Q: The target is Phosphatidylglycerophosphatase and protein-tyrosine phosphatase 1, from Pancrustacea, and the binder is a minibinder of 66 residues. Structures and outcomes alike are computed, not measured: binding is judged in silico, from how a model scores the interface.

Target sequence: MAPTYTRERRKGRCFLQFKRKLKKTCKSKTMGRLFARVTFVPSLIFNIFMERVSSRRWFDRIDNRVILGALPFKSMTKQLVETERVRGVISMNEDYELKWLSNMKRDWENSGVKFLQLSTVDIFEAPCQEKLKKGVEFIQDFDKSDSDGLVYVHCKAGRTRSATLVACYLMAKYKLTPEAAVSHMQSVRSHIWLGPKQYEALHTYHNRLGER
Starting design: DDDDDDDDEEEEVMLLALRLPPEFFREAFEVYREHQRAAAASGSPESESKRALERTLDRLFDEYFA

Predicted structure:
Amino acid sequence: MAPTYTRERRKGRCFLQFKRKLKKTCKSKTMGRLFARVTFVPSLIFNIFMERVSSRRWFDRIDNRVILGALPFKSMTKQLVETERVRGVISMNEDYELKWLSNMKRDWENSGVKFLQLSTVDIFEAPCQEKLKKGVEFIQDFDKSDSDGLVYVHCKAGRTRSATLVACYLMAKYKLTPEAAVSHMQSVRSHIWLGPKQYEALHTYHNRLGER
Amino acid sequence: DDDDDDDDEEEEVMLLALRLPPEFFREAFEVYREHQRAAAASGSPESESKRALERTLDRLFDEYFA
Repeated sequence: MAPTYTRERRKGRCFLQFKRKLKKTCKSKTMGRLFARVTFVPSLIFNIFMERVSSRRWFDRIDNRVILGALPFKSMTKQLVETERVRGVISMNEDYELKWLSNMKRDWENSGVKFLQLSTVDIFEAPCQEKLKKGVEFIQDFDKSDSDGLVYVHCKAGRTRSATLVACYLMAKYKLTPEAAVSHMQSVRSHIWLGPKQYEALHTYHNRLGER
Repeated sequence: DDDDDDDDEEEEVMLLALRLPPEFFREAFEVYREHQRAAAASGSPESESKRALERTLDRLFDEYFA
């Protein structure tokens, strides 16, 4: 290659070294959590940007009961309750992700909305099986009550933590494999992203359904 | 210089994480501006143009944060 680097090539090498160092540092559970907290606001700004410049929607209806979406800002409450007929919300967010920009339990309940928080660390962890079970049962209770209300299931971006839960719901309700559940969600919300830890959680959940 | 401490690792992660967003958004805005120029000149359907932009920006985001 040429003996001198262009600005793009120098940036590429610095970026690659930087990324390697970051991955090494974030292997620990504690450092991964710190990284997720520090990058929360930038990631949220990126989500807003992508909604504005691409075909992405903030939320998508997955079936007759569930909407999968990104962080519902306080200003969206009226739209979700009145237009979308949301009567239940499941948040996969930790408290720091909700505190200033979104509704917490009391806020949702004051709007007549049942709220379940299943706090899960962004990016580096999948929801545990007990959280997945609680989330699916919460949605199933709406089916049992013959309610017309929808359940809004969300995390920061509506791509990974919340998608893992909704996949489990689809597996239980429609008797789908993990792959079929993810494929259906992708056909409606194409930017869903589940990594190996999320797929491991889906397969464990699916196996436990088979044990009934 | 205590590089073995958990506090040193936390500081390093925070410093690294703070450097990424300004550089990322500068590049992301440049990608968007170039896309707008190319779309105006191209005649490609708007939906295909937006999907191409989305893929490019996702790849860029992953390079920085994934």

The first variant carries F65L, near the C-terminal end of the binder's helix 2. How does it fare against the starting design?

A: Its predicted affinity is much lower, so the starting design remains the best design so far. Phe65 touches the target's Thr39. With Leu65, the model no longer places the interface with confidence. Leucine is still hydrophobic but has no aromatic ring, and that loss may matter here. A single contact with Thr39 doesn't explain so large a drop.

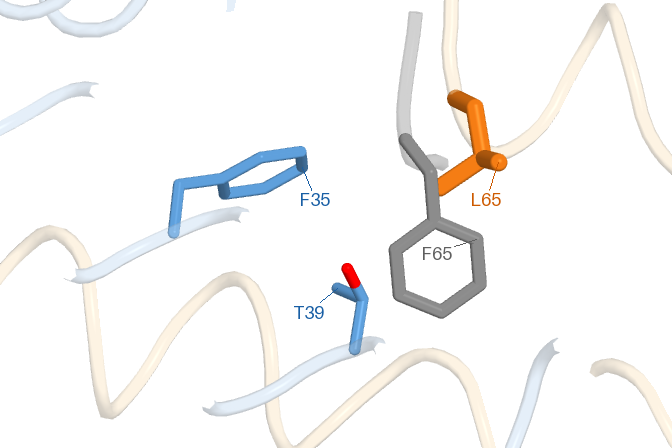
Close-up of F65L, with the old side chain in gray, the new one in orange and the target's Phe35 and Thr39 in blue. Throughout, dashed lines are the polar contacts of just the one model drawn; the text counts only contacts that most of the models share.

Q: Next is A17T, in the binder's helix 1, which swaps a very small side chain for a slightly larger, partly polar one. What does it do?

A: Predicted affinity is higher, and A17T is carried forward. Ala17 lies against the target's Phe35 and Val38, and Thr17 meets the same two residues. The list of contacts therefore doesn't account for the gain. One possible reason is that threonine's extra bulk fills the space beside them a little better.

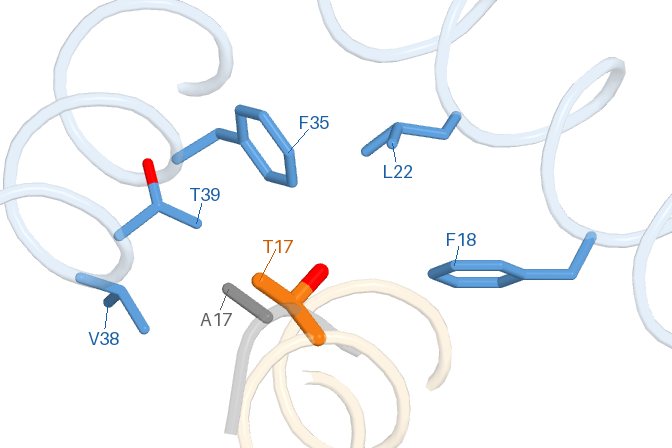
Close-up of A17T beside the target's Phe35 and Val38.

Q: On that design, F61G removes a whole aromatic side chain from helix 2. What follows?

A: A much lower predicted affinity, so the mutation is dropped. Phe61 sits on the target's Ser43 and Phe46. Glycine has no side chain to offer in its place, which probably leaves a hole in a hydrophobic part of the interface. The model finds no binding arrangement it trusts for this variant.

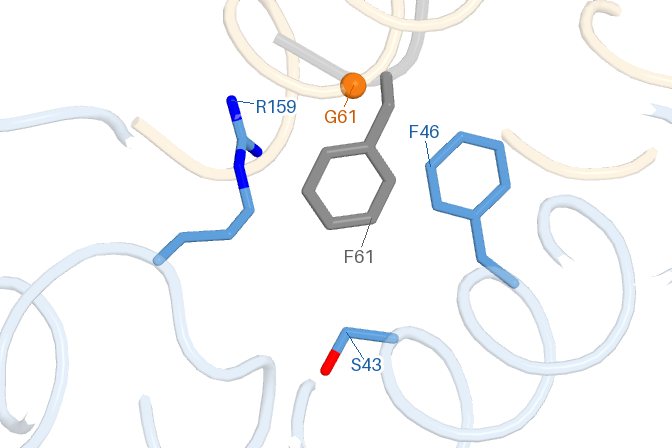
Close-up of F61G, with the target's Ser43, Phe46 and Arg159.

Q: Y32N, in helix 1, puts a small polar amide where there was a large aromatic ring. Does the design tolerate it?

A: Not well: predicted affinity is lower, though this is no collapse, and Tyr32 stays. Tyr32 rests against the target's Phe49 and Val53, while Asn32 reaches only Phe49. The likely reason is that asparagine is too small and too polar to cover this hydrophobic pair. Contacts shift elsewhere too. The binder's Glu54 gives up its salt bridge with the target's Arg56 and gains hydrogen bonds to Ser54 and to the backbone of Ser55.

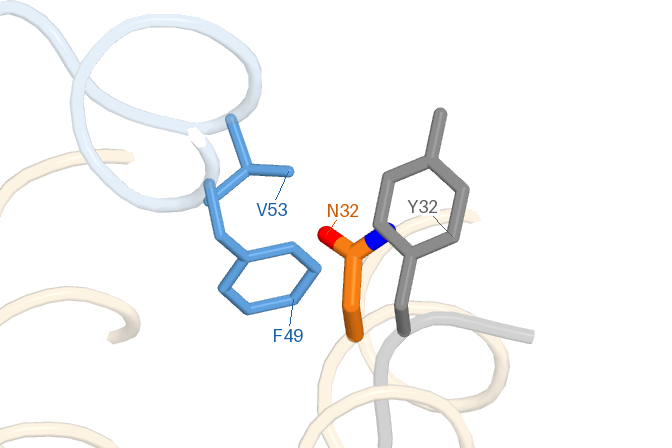
Close-up of Y32N, with the target's Phe49 and Val53.

Q: Y64W exchanges one aromatic residue for a bulkier one, late in helix 2. Is bigger better there?

A: No, predicted affinity is lower, and the best design so far is unchanged. Tyr64 and Trp64 both contact the target's Phe15, so the local contact survives. What disappears is a contact further off, between the binder's Thr17 and the target's Phe35. Trp64's larger size may force a small readjustment, but the contacts give only a weak explanation.

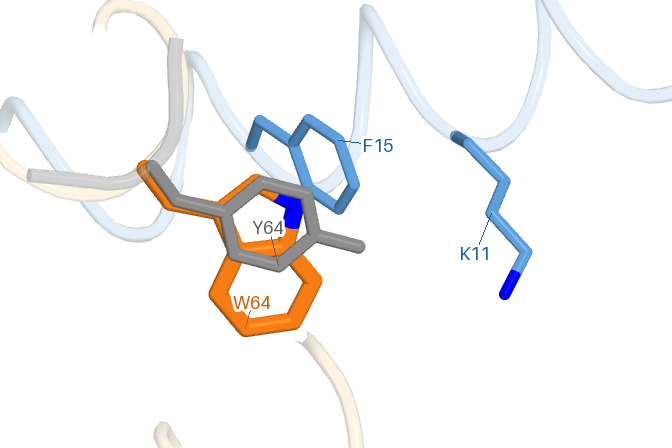
Close-up of Y64W, with the target's Lys11 and Phe15.

Q: What about F24H, in helix 1, which keeps a ring but makes it smaller and more polar?

A: The predicted affinity is much lower, and Phe24 is kept. Phe24 contacts the target's Phe46, one hydrophobic ring against another. Histidine's polarity probably suits that neighbor poorly. No reliable placement comes out of the model for His24, so there are no new contacts to compare.

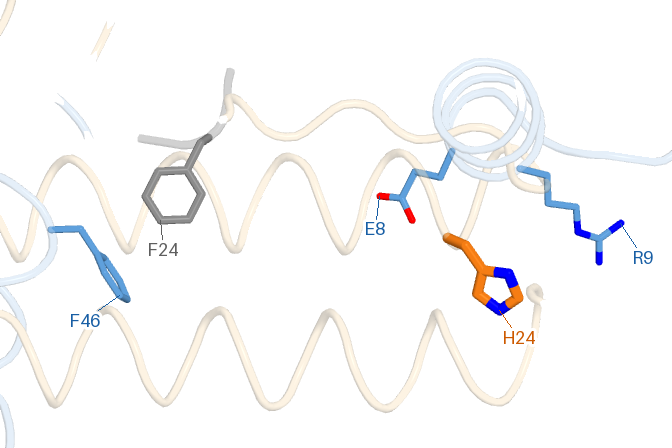
Close-up of F24H, laid onto the earlier design's pose, with the target's Phe46.

Q: E54K reverses a charge in helix 2, from negative to positive. What is the result?

A: Predicted affinity is much lower, and the mutation is not kept. Glu54 touches the target's Met50, Ser54 and Arg56, and forms a salt bridge with Arg56. Lysine would bring a positive charge towards that arginine, so repulsion probably replaces attraction. The model has no confidence in how this variant would sit.

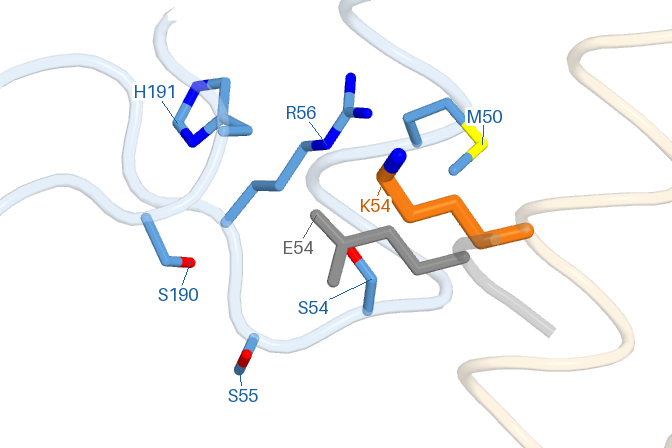
Close-up of E54K, with the target's Met50, Ser54 and Arg56.

Q: F25D, back in helix 1, replaces an aromatic ring with an acid. How does that turn out?

A: It gives a much lower predicted affinity, so Phe25 remains. Phe25 lies among the target's Pro42, Ile45 and Phe46. A negatively charged side chain has no partner among those three and would have to shed water to sit there, which is the likely cost. Again, the predicted interface is too uncertain to read.

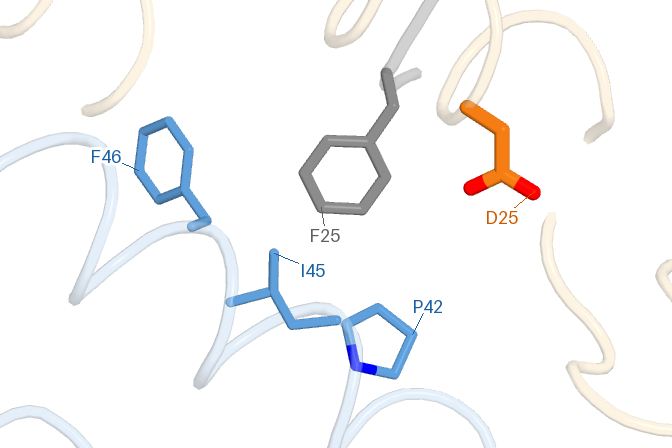
Close-up of F25D, laid onto the earlier design's pose, with the target's Pro42, Ile45 and Phe46.

Q: Two mutations now come together in helix 2: E54R + D58G. What do they do as a pair?

A: As a pair they leave predicted affinity much lower, and neither is adopted. Both Glu54 and Asp58 form salt bridges with the target's Arg56. The variant removes both acids and adds a positive charge, so repulsion near Arg56 is a reasonable inference. E54K, also a change to a basic residue at 54, fares just as badly alone. The share due to D58G can't be separated out.

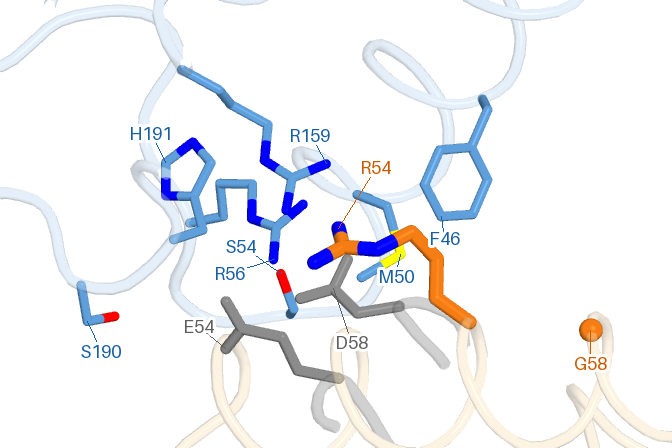
Close-up of E54R + D58G, laid onto the earlier design's pose, with the target's Ser54 and Arg56.

Q: L18Q makes a hydrophobic position of helix 1 polar. Does that hurt?

A: Predicted affinity is about the same, so there is no reason to adopt it. Leu18 makes only a marginal contact with the target's Val38, and Gln18 makes no lasting contact at all. With so little to lose, a neutral result is plausible. Nearby, the binder's Glu9 picks up Met31 and Val13 picks up Leu34, while Met14 lets go of Leu34.

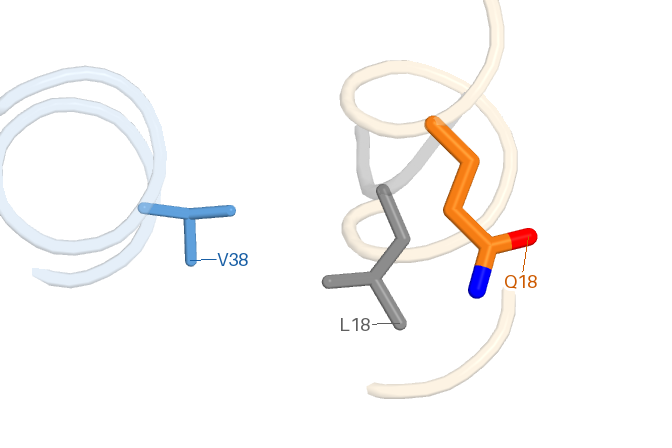
Close-up of L18Q, with the target's Val38.

Q: Position 54 comes up again with E54Q, which removes the negative charge but keeps nearly the same size. What happens this time?

A: Predicted affinity is much higher, and E54Q joins A17T in the best design so far. The salt bridge with the target's Arg56 is gone. In its place, Gln54 hydrogen-bonds to the backbone of Arg56 and to Ser190. It still touches Met50, Ser54 and Arg56, and now Ser55 as well. The backbone of the binder's Arg51 also gains a hydrogen bond to Ser55. A neutral amide that can both donate and accept hydrogen bonds seems to suit this polar stretch better than a charge of either sign.

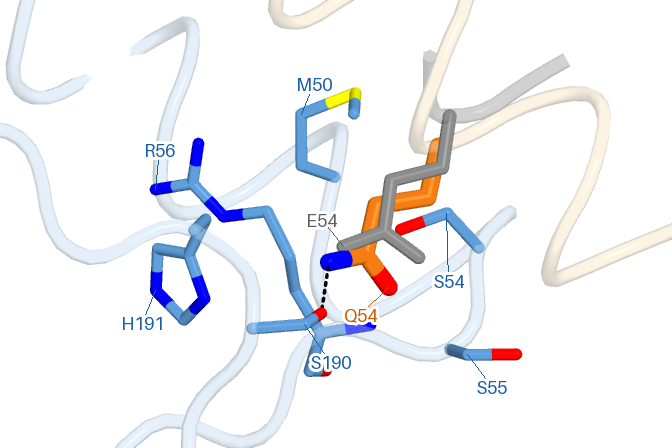
Close-up of E54Q, with the target's Ser55, Arg56 and Ser190.

Q: Another pair follows, T17F + L60Y, one mutation in each helix and both to large aromatics. How does it compare?

A: Much lower predicted affinity, so Thr17 and Leu60 both stay. Thr17 touches the target's Phe35 and Val38, whereas Leu60 has only a slight contact with Lys11. Phenylalanine may be too bulky for the space at 17, but the two mutations are never tried apart, so neither can be blamed. The model offers no dependable pose.

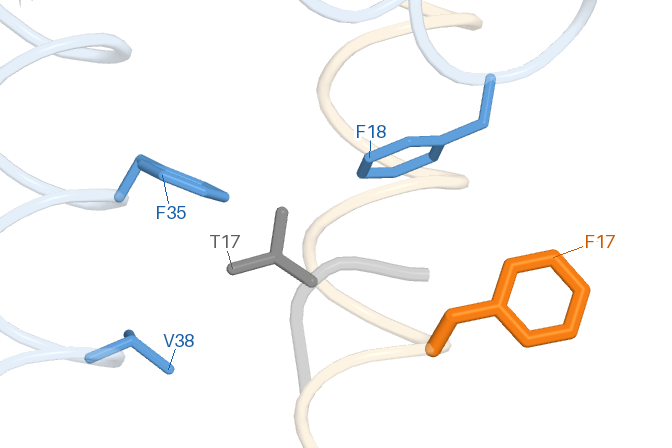
Close-up of T17F from the T17F + L60Y variant, laid onto the earlier design's pose, with the target's Phe35 and Val38.

Q: V13H + A66N changes helix 1 and the binder's last residue at once. What is the outcome?

A: Predicted affinity is higher, and both mutations are carried forward. Val13 contacts the target's Lys21, Leu22 and Thr25. His13 leaves those for Met31, touching it and hydrogen-bonding to its backbone. At the C-terminus, Ala66 and Asn66 both contact Trp193, but the backbone hydrogen bond from residue 66 to Lys19 is lost. Gln54 also loses its contact with Ser54. The new polar contact at 13 is a plausible source of the gain, though the pair is tested only together.

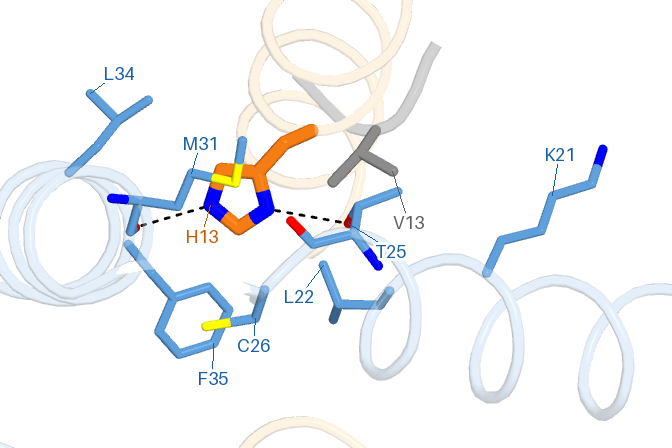
Close-up of V13H from the V13H + A66N variant, with the target's Lys21, Leu22, Thr25 and Met31.

Q: E63A trims an acidic side chain in helix 2 down to a methyl group. Does it matter?

A: Hardly: predicted affinity is about the same, and Glu63 stays. Glu63 only grazes the target's Phe15 and Lys19, and Ala63 keeps just the faint contact with Phe15. The acid probably contributes little because it forms no salt bridge with Lys19.

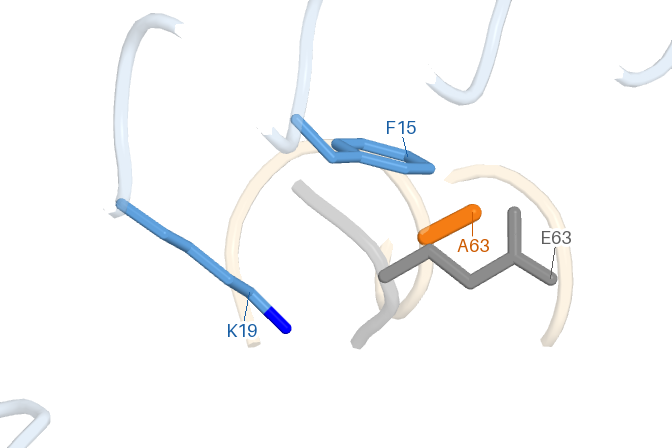
Close-up of E63A, with the target's Phe15 and Lys19.

Q: And L57K, which puts a positive charge on a hydrophobic position of helix 2?

A: Predicted affinity is much lower, and Leu57 is retained. Leu57 touches the target's Phe46 and Met50, both hydrophobic. Lysine's charge is probably costly to bury against them, and the model can't settle on an interface for the variant.

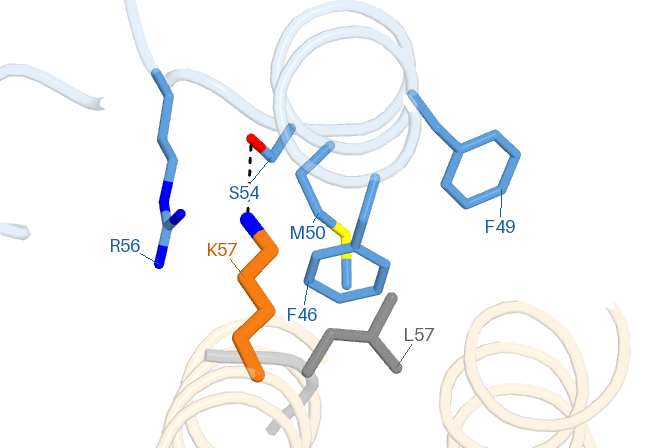
Close-up of L57K, with the target's Phe46 and Met50.

Q: Which design stands at the end, and how does it compare with the start?

A: The best overall is the design carrying A17T, E54Q and V13H + A66N. Its predicted affinity is much higher than the starting design's, and its predicted interface is confident.

Final design: DDDDDDDDEEEEHMLLTLRLPPEFFREAFEVYREHQRAAAASGSPESESKRALQRTLDRLFDEYFN

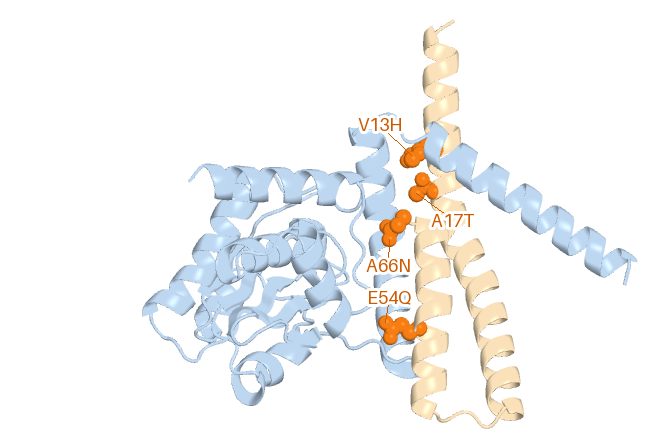
The whole final complex, with the target in pale blue, the binder in pale orange and the side chains that differ from the start as orange spheres.

Q: What, then, does this target want from a binder?

A: The predictions favor a hydrophobic core facing the target's Phe46 and its neighbors. Phe24, Phe25, Leu57 and Phe61 all meet Phe46, and the polar, charged or missing side chains tried there all cost a great deal. At the edges, the predictions favor keeping Tyr32 against Phe49 and Val53, Tyr64 against Phe15, and Phe65 by Thr39. Even tryptophan at 64 and leucine at 65 are worse, so being hydrophobic is not enough.

Around the target's Ser54, Ser55, Arg56 and Ser190, the need is polar. At position 54 the neutral glutamine is predicted to do best, glutamate less well, and lysine much worse. Arginine also fails, though only alongside D58G. Asp58 keeps its salt bridge with Arg56 in the final design, but its worth is never tested alone.

Position 17 favors threonine over alanine, while phenylalanine there is in doubt because it comes with L60Y. Histidine at 13 and asparagine at 66 are favored only as a pair. Positions 18 and 63 tolerate the changes tried, which makes them reasonable places to adjust other properties. What to avoid is charge or polarity against the Phe46 patch, lost aromatic rings around it, and a positive charge beside Arg56.